# Shaping a nanobody against a YkgJ family protein

The target is a bacterial cysteine cluster protein of the YkgJ family. The site considered here is a surface formed by several helices and their adjoining loops.

Target sequence: MANWQCVKQCGACCNLDPAERPDLEEYLLPEELELYLSMVGKDGWCINFDHDTRECQIYPNRPRFCRVEVEAFQDMYGIEPEELNDFAIDCCRQQIEGVYGDRSLEMLRFDKAVGI

Starting nanobody sequence: QVQLVESGGGLVQPGGSLRLSCAASGRTFIIYIMNWVRQPPGKGLEWVSGIMIASGKTTYADSVEGRFTIIRDNDKKMVYLQMTSLKTEDTAVYYCAKGFRRRGKLFLEYEGQGTQVTVSS

This is the structural model for those sequences.
């Protein structure tokens, strides 16, 4: 049974490049979209992501669109609470594939951590 | 940006089968609800089928249930519509559409040229 968790030093979700994330305005409130875009660095990575440590510098205080929480995901994506675990796993795997590749160490570490 | 490309249409006799394809791109494929809609000659758009990409949950219009099957392939980022027992009234241009659900509301976005399906003897 797979259980979602945020894998430390992964970093995939901190690749915020809007070119790779069409339709942000359909999922984010206007003020959240403004915040999201303010966080996008020149290279497409979040300005709060530390490339040396591979950690989010604001992890405990992340905006809701960076956290896997039932209420936020229900509002943004319309999923039911019992679907959250599998949906979050699928979202993370899709993002890791896009950023690092399907056969990356990041994918292997994630799959192992969540029990795949 | 996710771009949707439909293919697989053609001319077929009643009772025949066709499989339509919809190719998607981008990192956000998993979060979509993908749909097929169709436009019969001289008529408006008609919703045909939908699939929630993450869960695989499917829905169908009454007119096609039992004859059409919507299928996903997440590795290839493809959605298919397997059509069987085709009827002349199935003649239409078929479009693949992204669906978004926000605050309990679903809406569709159409991006492609569509693919023509013609069912006639």
């Amino acid at each position: 049974m797979a259980n979602w968790q945020c894998v430390k030093q992964c970093g995939a979700c901190c690749n915020l490049d809007p070119a790779e994330r069409p339709d942000l305005e359909e999922y984010l409130l206007p003020e959240e979209l403004e915040l999201y875009l303010s966080m996008v660095g020149k290279d497409g990575w979040c300005i709060n992501f530390d490339h040396d440590t591979r950690e989010c510098q604001i992890y405990p205080n992340r905006p809701r669109f960076c956290r896997v929480e039932v209420e936020a995901f229900q509002d943004m994506y319309g999923i039911e609470p019992e679907e959250l675990n599998d949906f979050a796993i699928d979202c993370c795997r899709q993002q890791i594939e896009g950023v690092y590749g399907d056969r990356s160490l990041e994918m292997l570490r994630f799959d192992k951590a969540v029990g795949i | 940006q996710v771009q949707l490309v439909e293919s697989g249409g053609g001319l077929v006799q009643p009772g025949g089968s066709l499989r339509l394809s919809c190719a998607a791109s981008g990192r956000t494929f998993i979060i979509y609800i993908m749909n097929w809609v169709r436009q019969p000659p001289g008529k408006g758009l008609e919703w045909v089928s939908g699939i929630m990409i993450a869960s695989g949950k499917t829905t169908y219009a009454d007119s096609v249930e039992g004859r059409f099957t919507i299928i996903r392939d997440n590795d290839k980022k493809m959605v298919y519509l397997q059509m069987t027992s085709l009827k002349t009234e199935d003649t239409a241009v078929y479009y693949c559409a992204k669906g978004f659900r926000r605050r309990g509301k679903l809406f569709l976005e159409y991006e492609g040229q569509g693919t023509q399906v013609t069912v006639s003897s």

Residues are numbered sequentially along each chain, without an antibody numbering scheme. Every structure and outcome below is computed, and none has been measured. Each candidate is made from, and compared with, the best design so far, initially the starting nanobody.

## 1. Position 32

With Y to M at position 32, the nanobody is a weaker predicted binder than the starting design. Neither sequence settles into a reliable position on the target, so contacts cannot explain the difference. Y32 stays.

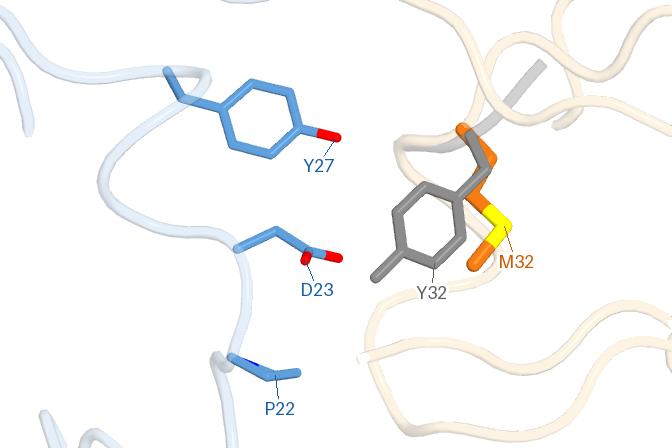
Y to M at position 32 near target P22, D23 and Y27, with the old side chain gray, the new one orange and target residues blue. Dashes in these pictures mark polar contacts in a single prediction; the description keeps to bonds found in a majority of the models.

## 2. Positions 28 and 107

After T to D at position 28 and F to R at position 107, predicted affinity turns out higher. The nanobody now takes up a well-defined position. Its R107 forms a salt bridge with target E26, while its D28 rests against target R21, though close to the like charge of target D23. Charge pairing plausibly helps, but neither swap can take the credit alone. Both are carried forward.

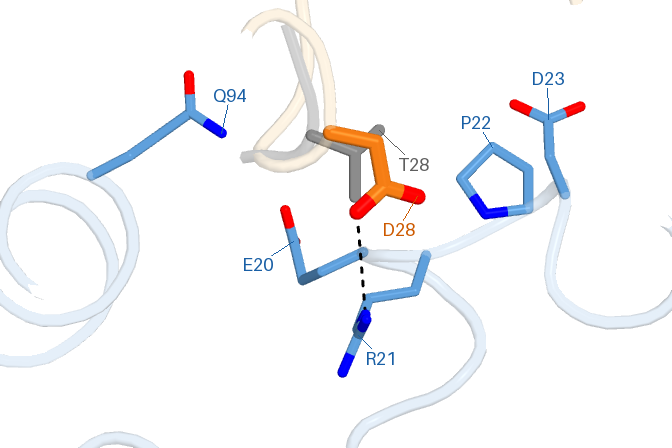
T to D at position 28, with target E20, R21, P22, D23 and Q94.

## 3. Position 30

Compared with the best design so far, the binder carrying I to D at position 30 shows a large loss of predicted affinity. I30 lies against target D90, C91 and Q94, with a backbone hydrogen bond to Q94. With aspartate, the binder can no longer be placed reliably. The likely cost is trading a hydrophobic side chain for a negative charge beside D90. I30 stays.

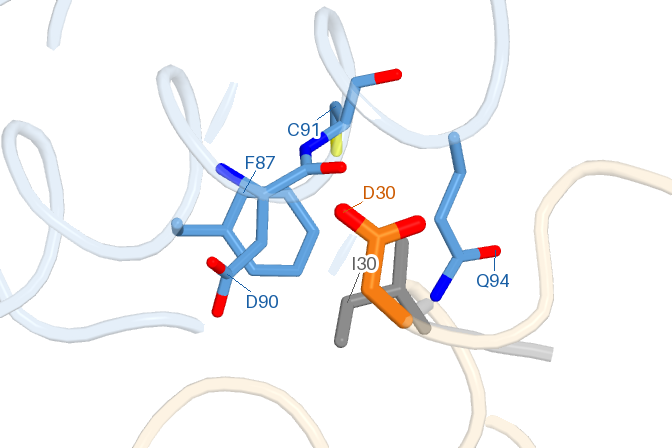
I to D at position 30, with target F87, D90, C91 and Q94.

## 4. Position 100

With F to K at position 100, affinity is expected to sink far below that of the best design so far. The phenylalanine ring sits against target D23, E26 and Y27, whereas the lysine variant has no dependable modelled placement. Two acidic neighbours might seem to invite a positive charge, but the ring's broad packing surface appears to matter more. F100 stays.

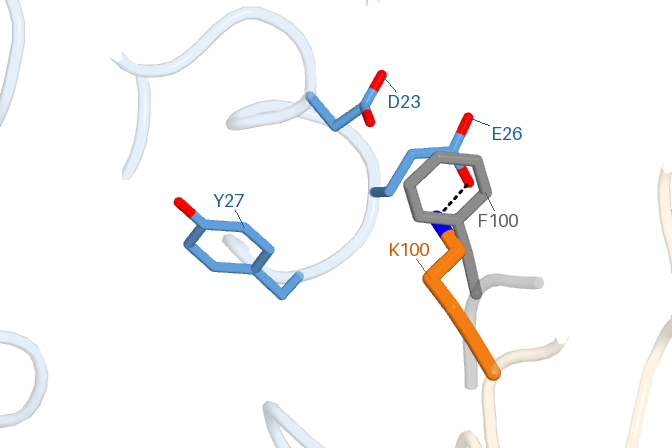
F to K at position 100, with target D23, E26 and Y27.

## 5. Position 55

Swapping S to Q at position 55 renders the nanobody a more potent binder in the prediction. Serine makes no lasting contact, while glutamine leans on target E83 and hydrogen-bonds to it. The longer side chain presumably spans a gap that serine cannot. Q55 is carried forward.

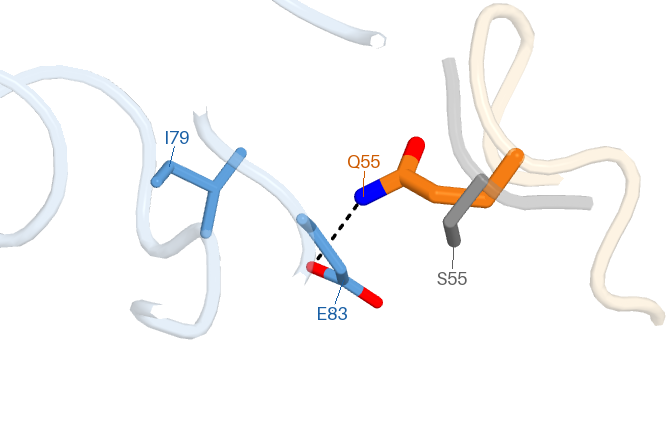
S to Q at position 55, with target I79 and E83.

## 6. Position 109

The candidate with E to K at position 109 is a stronger predicted binder than the best design so far. Glutamate sits near target D23 and E26, which share its charge. Lysine instead forms salt bridges with target D23 and E25, so the reversal probably turns repulsion into attraction. Elsewhere, binder R27 gains contact with target Q95. K109 is carried forward.

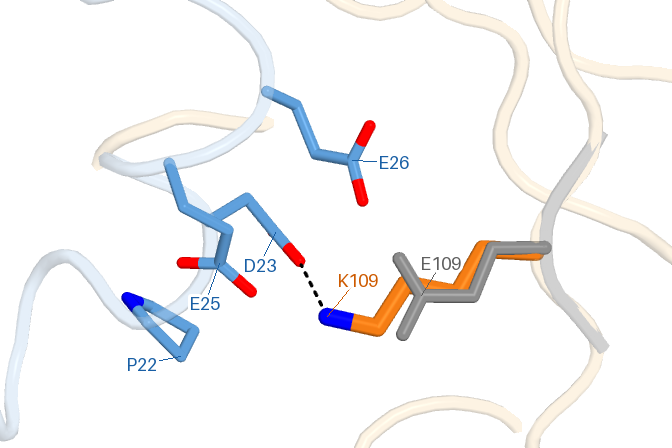
E to K at position 109, with target P22, D23, E25 and E26.

## 7. Positions 107 and 109

Following R to E at position 107 and K to V at position 109, computed affinity comes out lower. The salt bridges from these positions to target D23, E25 and E26 disappear: E107 finds no steady partner, and V109 only grazes E26. Binder F100 also loses contact with target Y27, and binder R103 its bonds to target D75. Removing positive charge from this acidic patch is the likely cause, although each swap's share is unknown. Neither is kept.

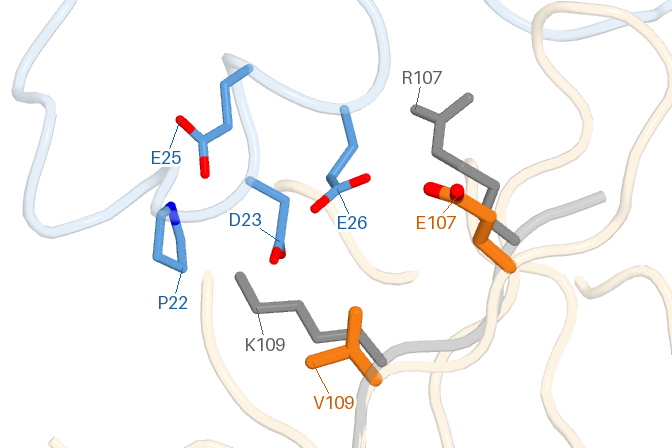
R to E at position 107 and K to V at position 109, with target P22, D23, E25 and E26.

## 8. Positions 55 and 57

Against the best design so far, the binder with Q to R at position 55 and K to N at position 57 shows a loss of modelled affinity. Beforehand, target E83 has a hydrogen bond from Q55 and a salt bridge from K57. Afterwards, R55 touches E83 and supplies a salt bridge, but N57 has no stable contact. Two partners may serve E83 better than one, though the swaps are not tested separately. Both are dropped.

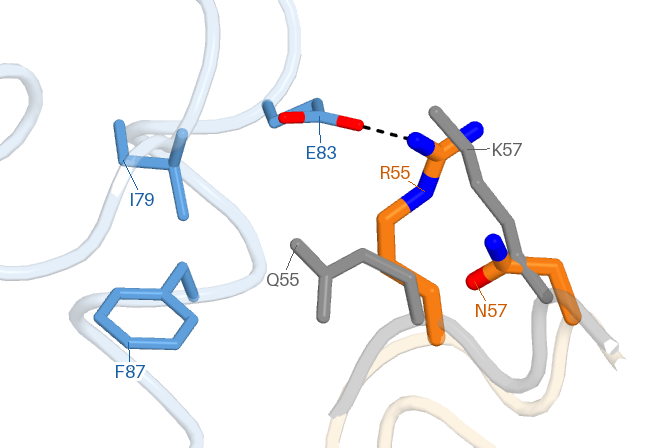
Q to R at position 55 and K to N at position 57, with target I79, E83 and F87.

## 9. Position 100

With F to L at position 100, predicted affinity falls below that of the best design so far. Leucine still meets target E26 and Y27 but no longer reaches D23. Other contacts shift too: binder R102 gains a salt bridge to target D75 while approaching the like-charged target R64, and binder R103 loses its backbone bond to D75. Hydrophobicity alone seems not to replace the larger, flat ring. F100 stays.

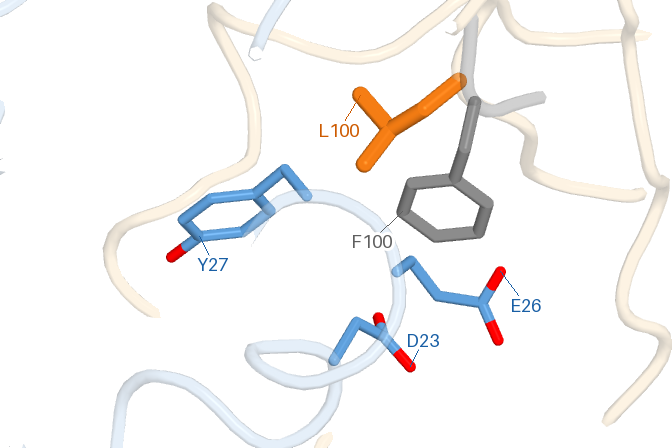
F to L at position 100, with target D23, E26 and Y27.

## 10. Positions 28 and 100

Combining D to T at position 28 with F to L at position 100 makes predicted binding far weaker. In the best design so far, D28 forms a salt bridge with target R21; threonine touches R21 but cannot pair with its charge. Leucine again misses target D23, and binder R27 trades its backbone bond to target E20 for a salt bridge. Since the leucine swap alone costs less, D28 appears to make its own contribution. Neither swap is kept.

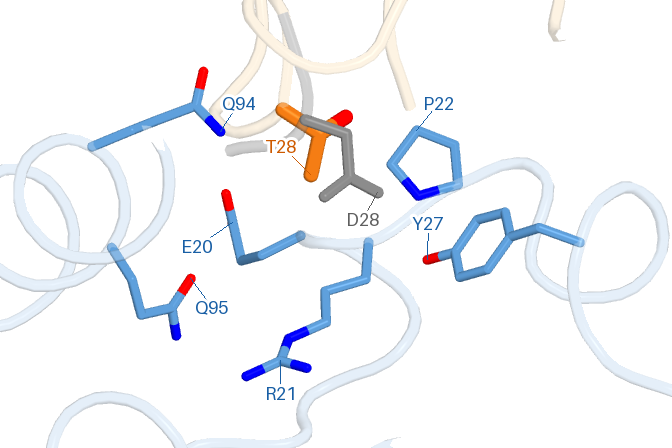
D to T at position 28, with target E20, R21, P22, Y27, Q94 and Q95.

## 11. Position 27

With R to F at position 27, the candidate is a much weaker predicted binder than the best design so far. R27 stretches across target E20, Q95, G98 and V99, hydrogen-bonds to N15, and has backbone hydrogen bonds with E20 and Q94. Phenylalanine contacts only target P22, and binder D28 stops packing against target R21. A rigid, nonpolar ring apparently cannot sustain this network. R27 stays.

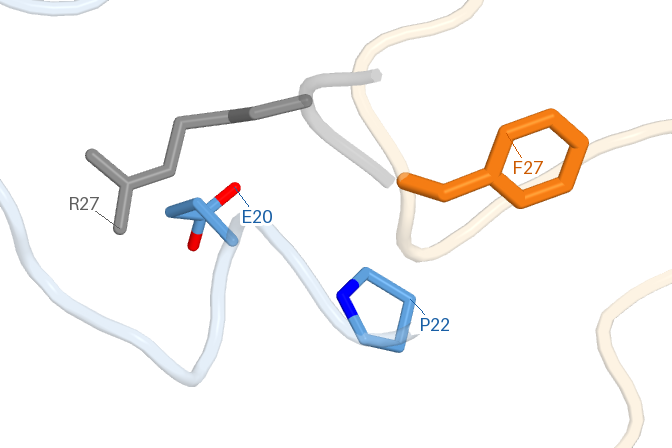
R to F at position 27, with the old binder laid onto the new pose beside target E20 and P22.

## 12. Position 57

After K to H at position 57, computed affinity is essentially unchanged. A hydrogen bond to target E83 replaces the salt bridge, suggesting that a polar contact suffices here without a full charge. K57 is retained.

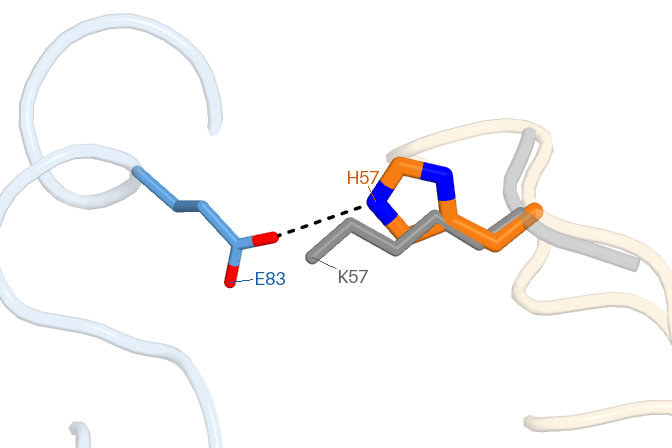
K to H at position 57, with target E83.

## 13. Position 29

Relative to the best design so far, the binder carrying F to R at position 29 shows a steep loss of predicted affinity. F29 only brushes target Q94. Arginine contacts target E20, Q95 and G98, forming a salt bridge and a backbone bond with E20, but lies near the positive target R21. Meanwhile, binder R27 loses its hydrogen bonds with N15, E20 and Q94, though it gains a salt bridge to E20. The new arginine seems to displace a neighbour that uses this surface better. F29 stays.

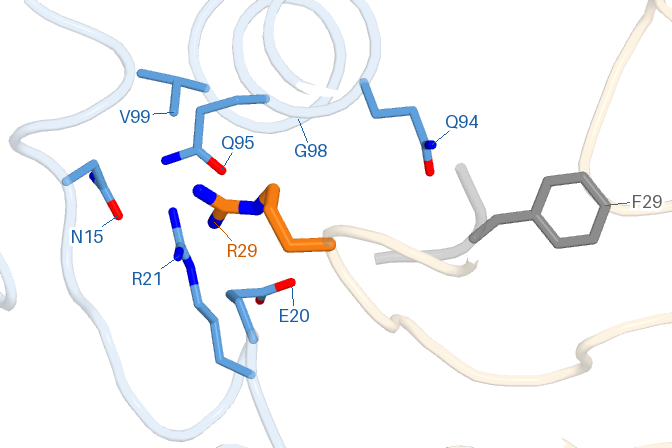
F to R at position 29, with the old binder laid onto the new pose beside target N15, E20, R21, Q94, Q95, G98 and V99.

## 14. Position 107

With R to K at position 107, affinity is expected to stay level with the best design so far. Lysine preserves the salt bridge to target E26, so either positive side chain seems adequate. Binder R103 loses its bonds to target D75 at no evident cost. R107 is retained.

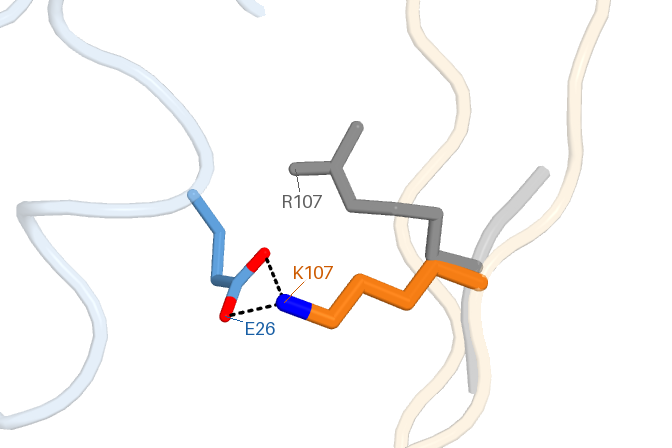
R to K at position 107, with target E26.

## 15. Position 31

Swapping I to V at position 31 leaves predicted binding about as potent as before. Both side chains nestle against target Y27, Y77 and F87, and this aromatic cluster apparently tolerates one carbon fewer. I31 is retained.

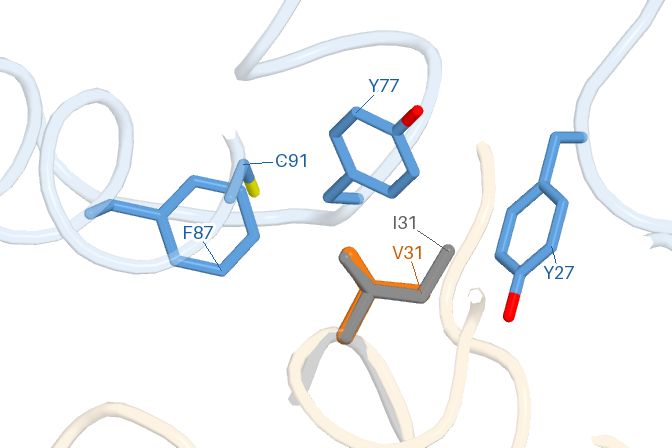
I to V at position 31, with target Y27, Y77, F87 and C91.

## 16. Position 102

The candidate with R to K at position 102 is predicted to bind about as well as the best design so far. Both residues lie against target Y27 and hydrogen-bond to the backbone of target L28, which may explain the tie. Lysine's added contacts with target E25 and E26 bring no clear benefit. R102 is retained.

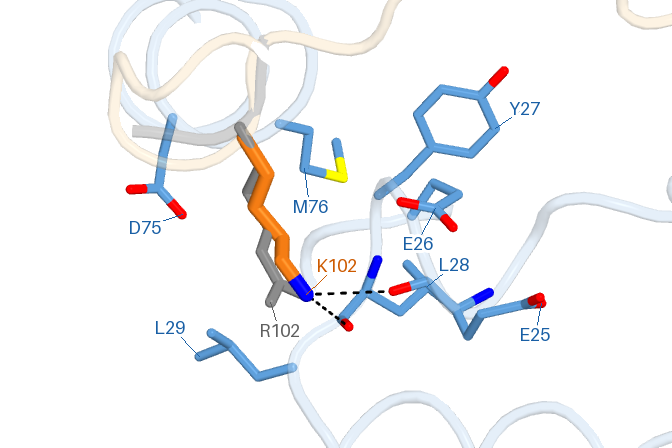
R to K at position 102, with target residues including E25, E26, Y27 and L28.

## The best design overall

Candidate 6 is the best of the series, with predicted binding far better than that of the start. It carries T to D at position 28, S to Q at position 55, F to R at position 107 and E to K at position 109, and its interface is modelled with confidence.

Final sequence: QVQLVESGGGLVQPGGSLRLSCAASGRDFIIYIMNWVRQPPGKGLEWVSGIMIAQGKTTYADSVEGRFTIIRDNDKKMVYLQMTSLKTEDTAVYYCAKGFRRRGKLRLKYEGQGTQVTVSS

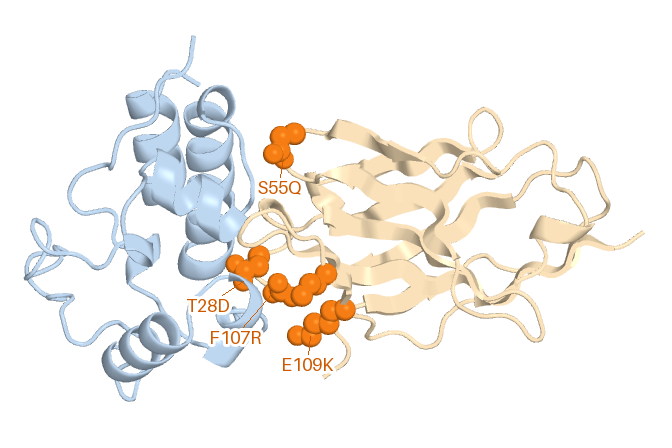
The whole final complex, with the target pale blue, the binder pale orange and side chains that differ from the start as orange spheres.

## What this target wants from a binder

The predictions favor complementary charges: arginine or lysine at binder position 107 and lysine at 109 facing target D23, E25 and E26, and aspartate at 28 facing target R21. Target E83 is best served by two polar partners, glutamine at 55 and lysine or histidine at 57.

They also favor keeping the residues that appear to anchor the interface: binder R27 with its hydrogen-bond network, hydrophobic I30 and aromatic F100. Position 31 accepts isoleucine or valine against the target's aromatic cluster, and position 102 accepts arginine or lysine.

The predictions argue against acidic side chains at 30 or facing the target's acidic patch, against giving up the ring at 100 even for a seemingly complementary charge, and against an arginine at 29, whose new contacts come at the expense of those made by R27.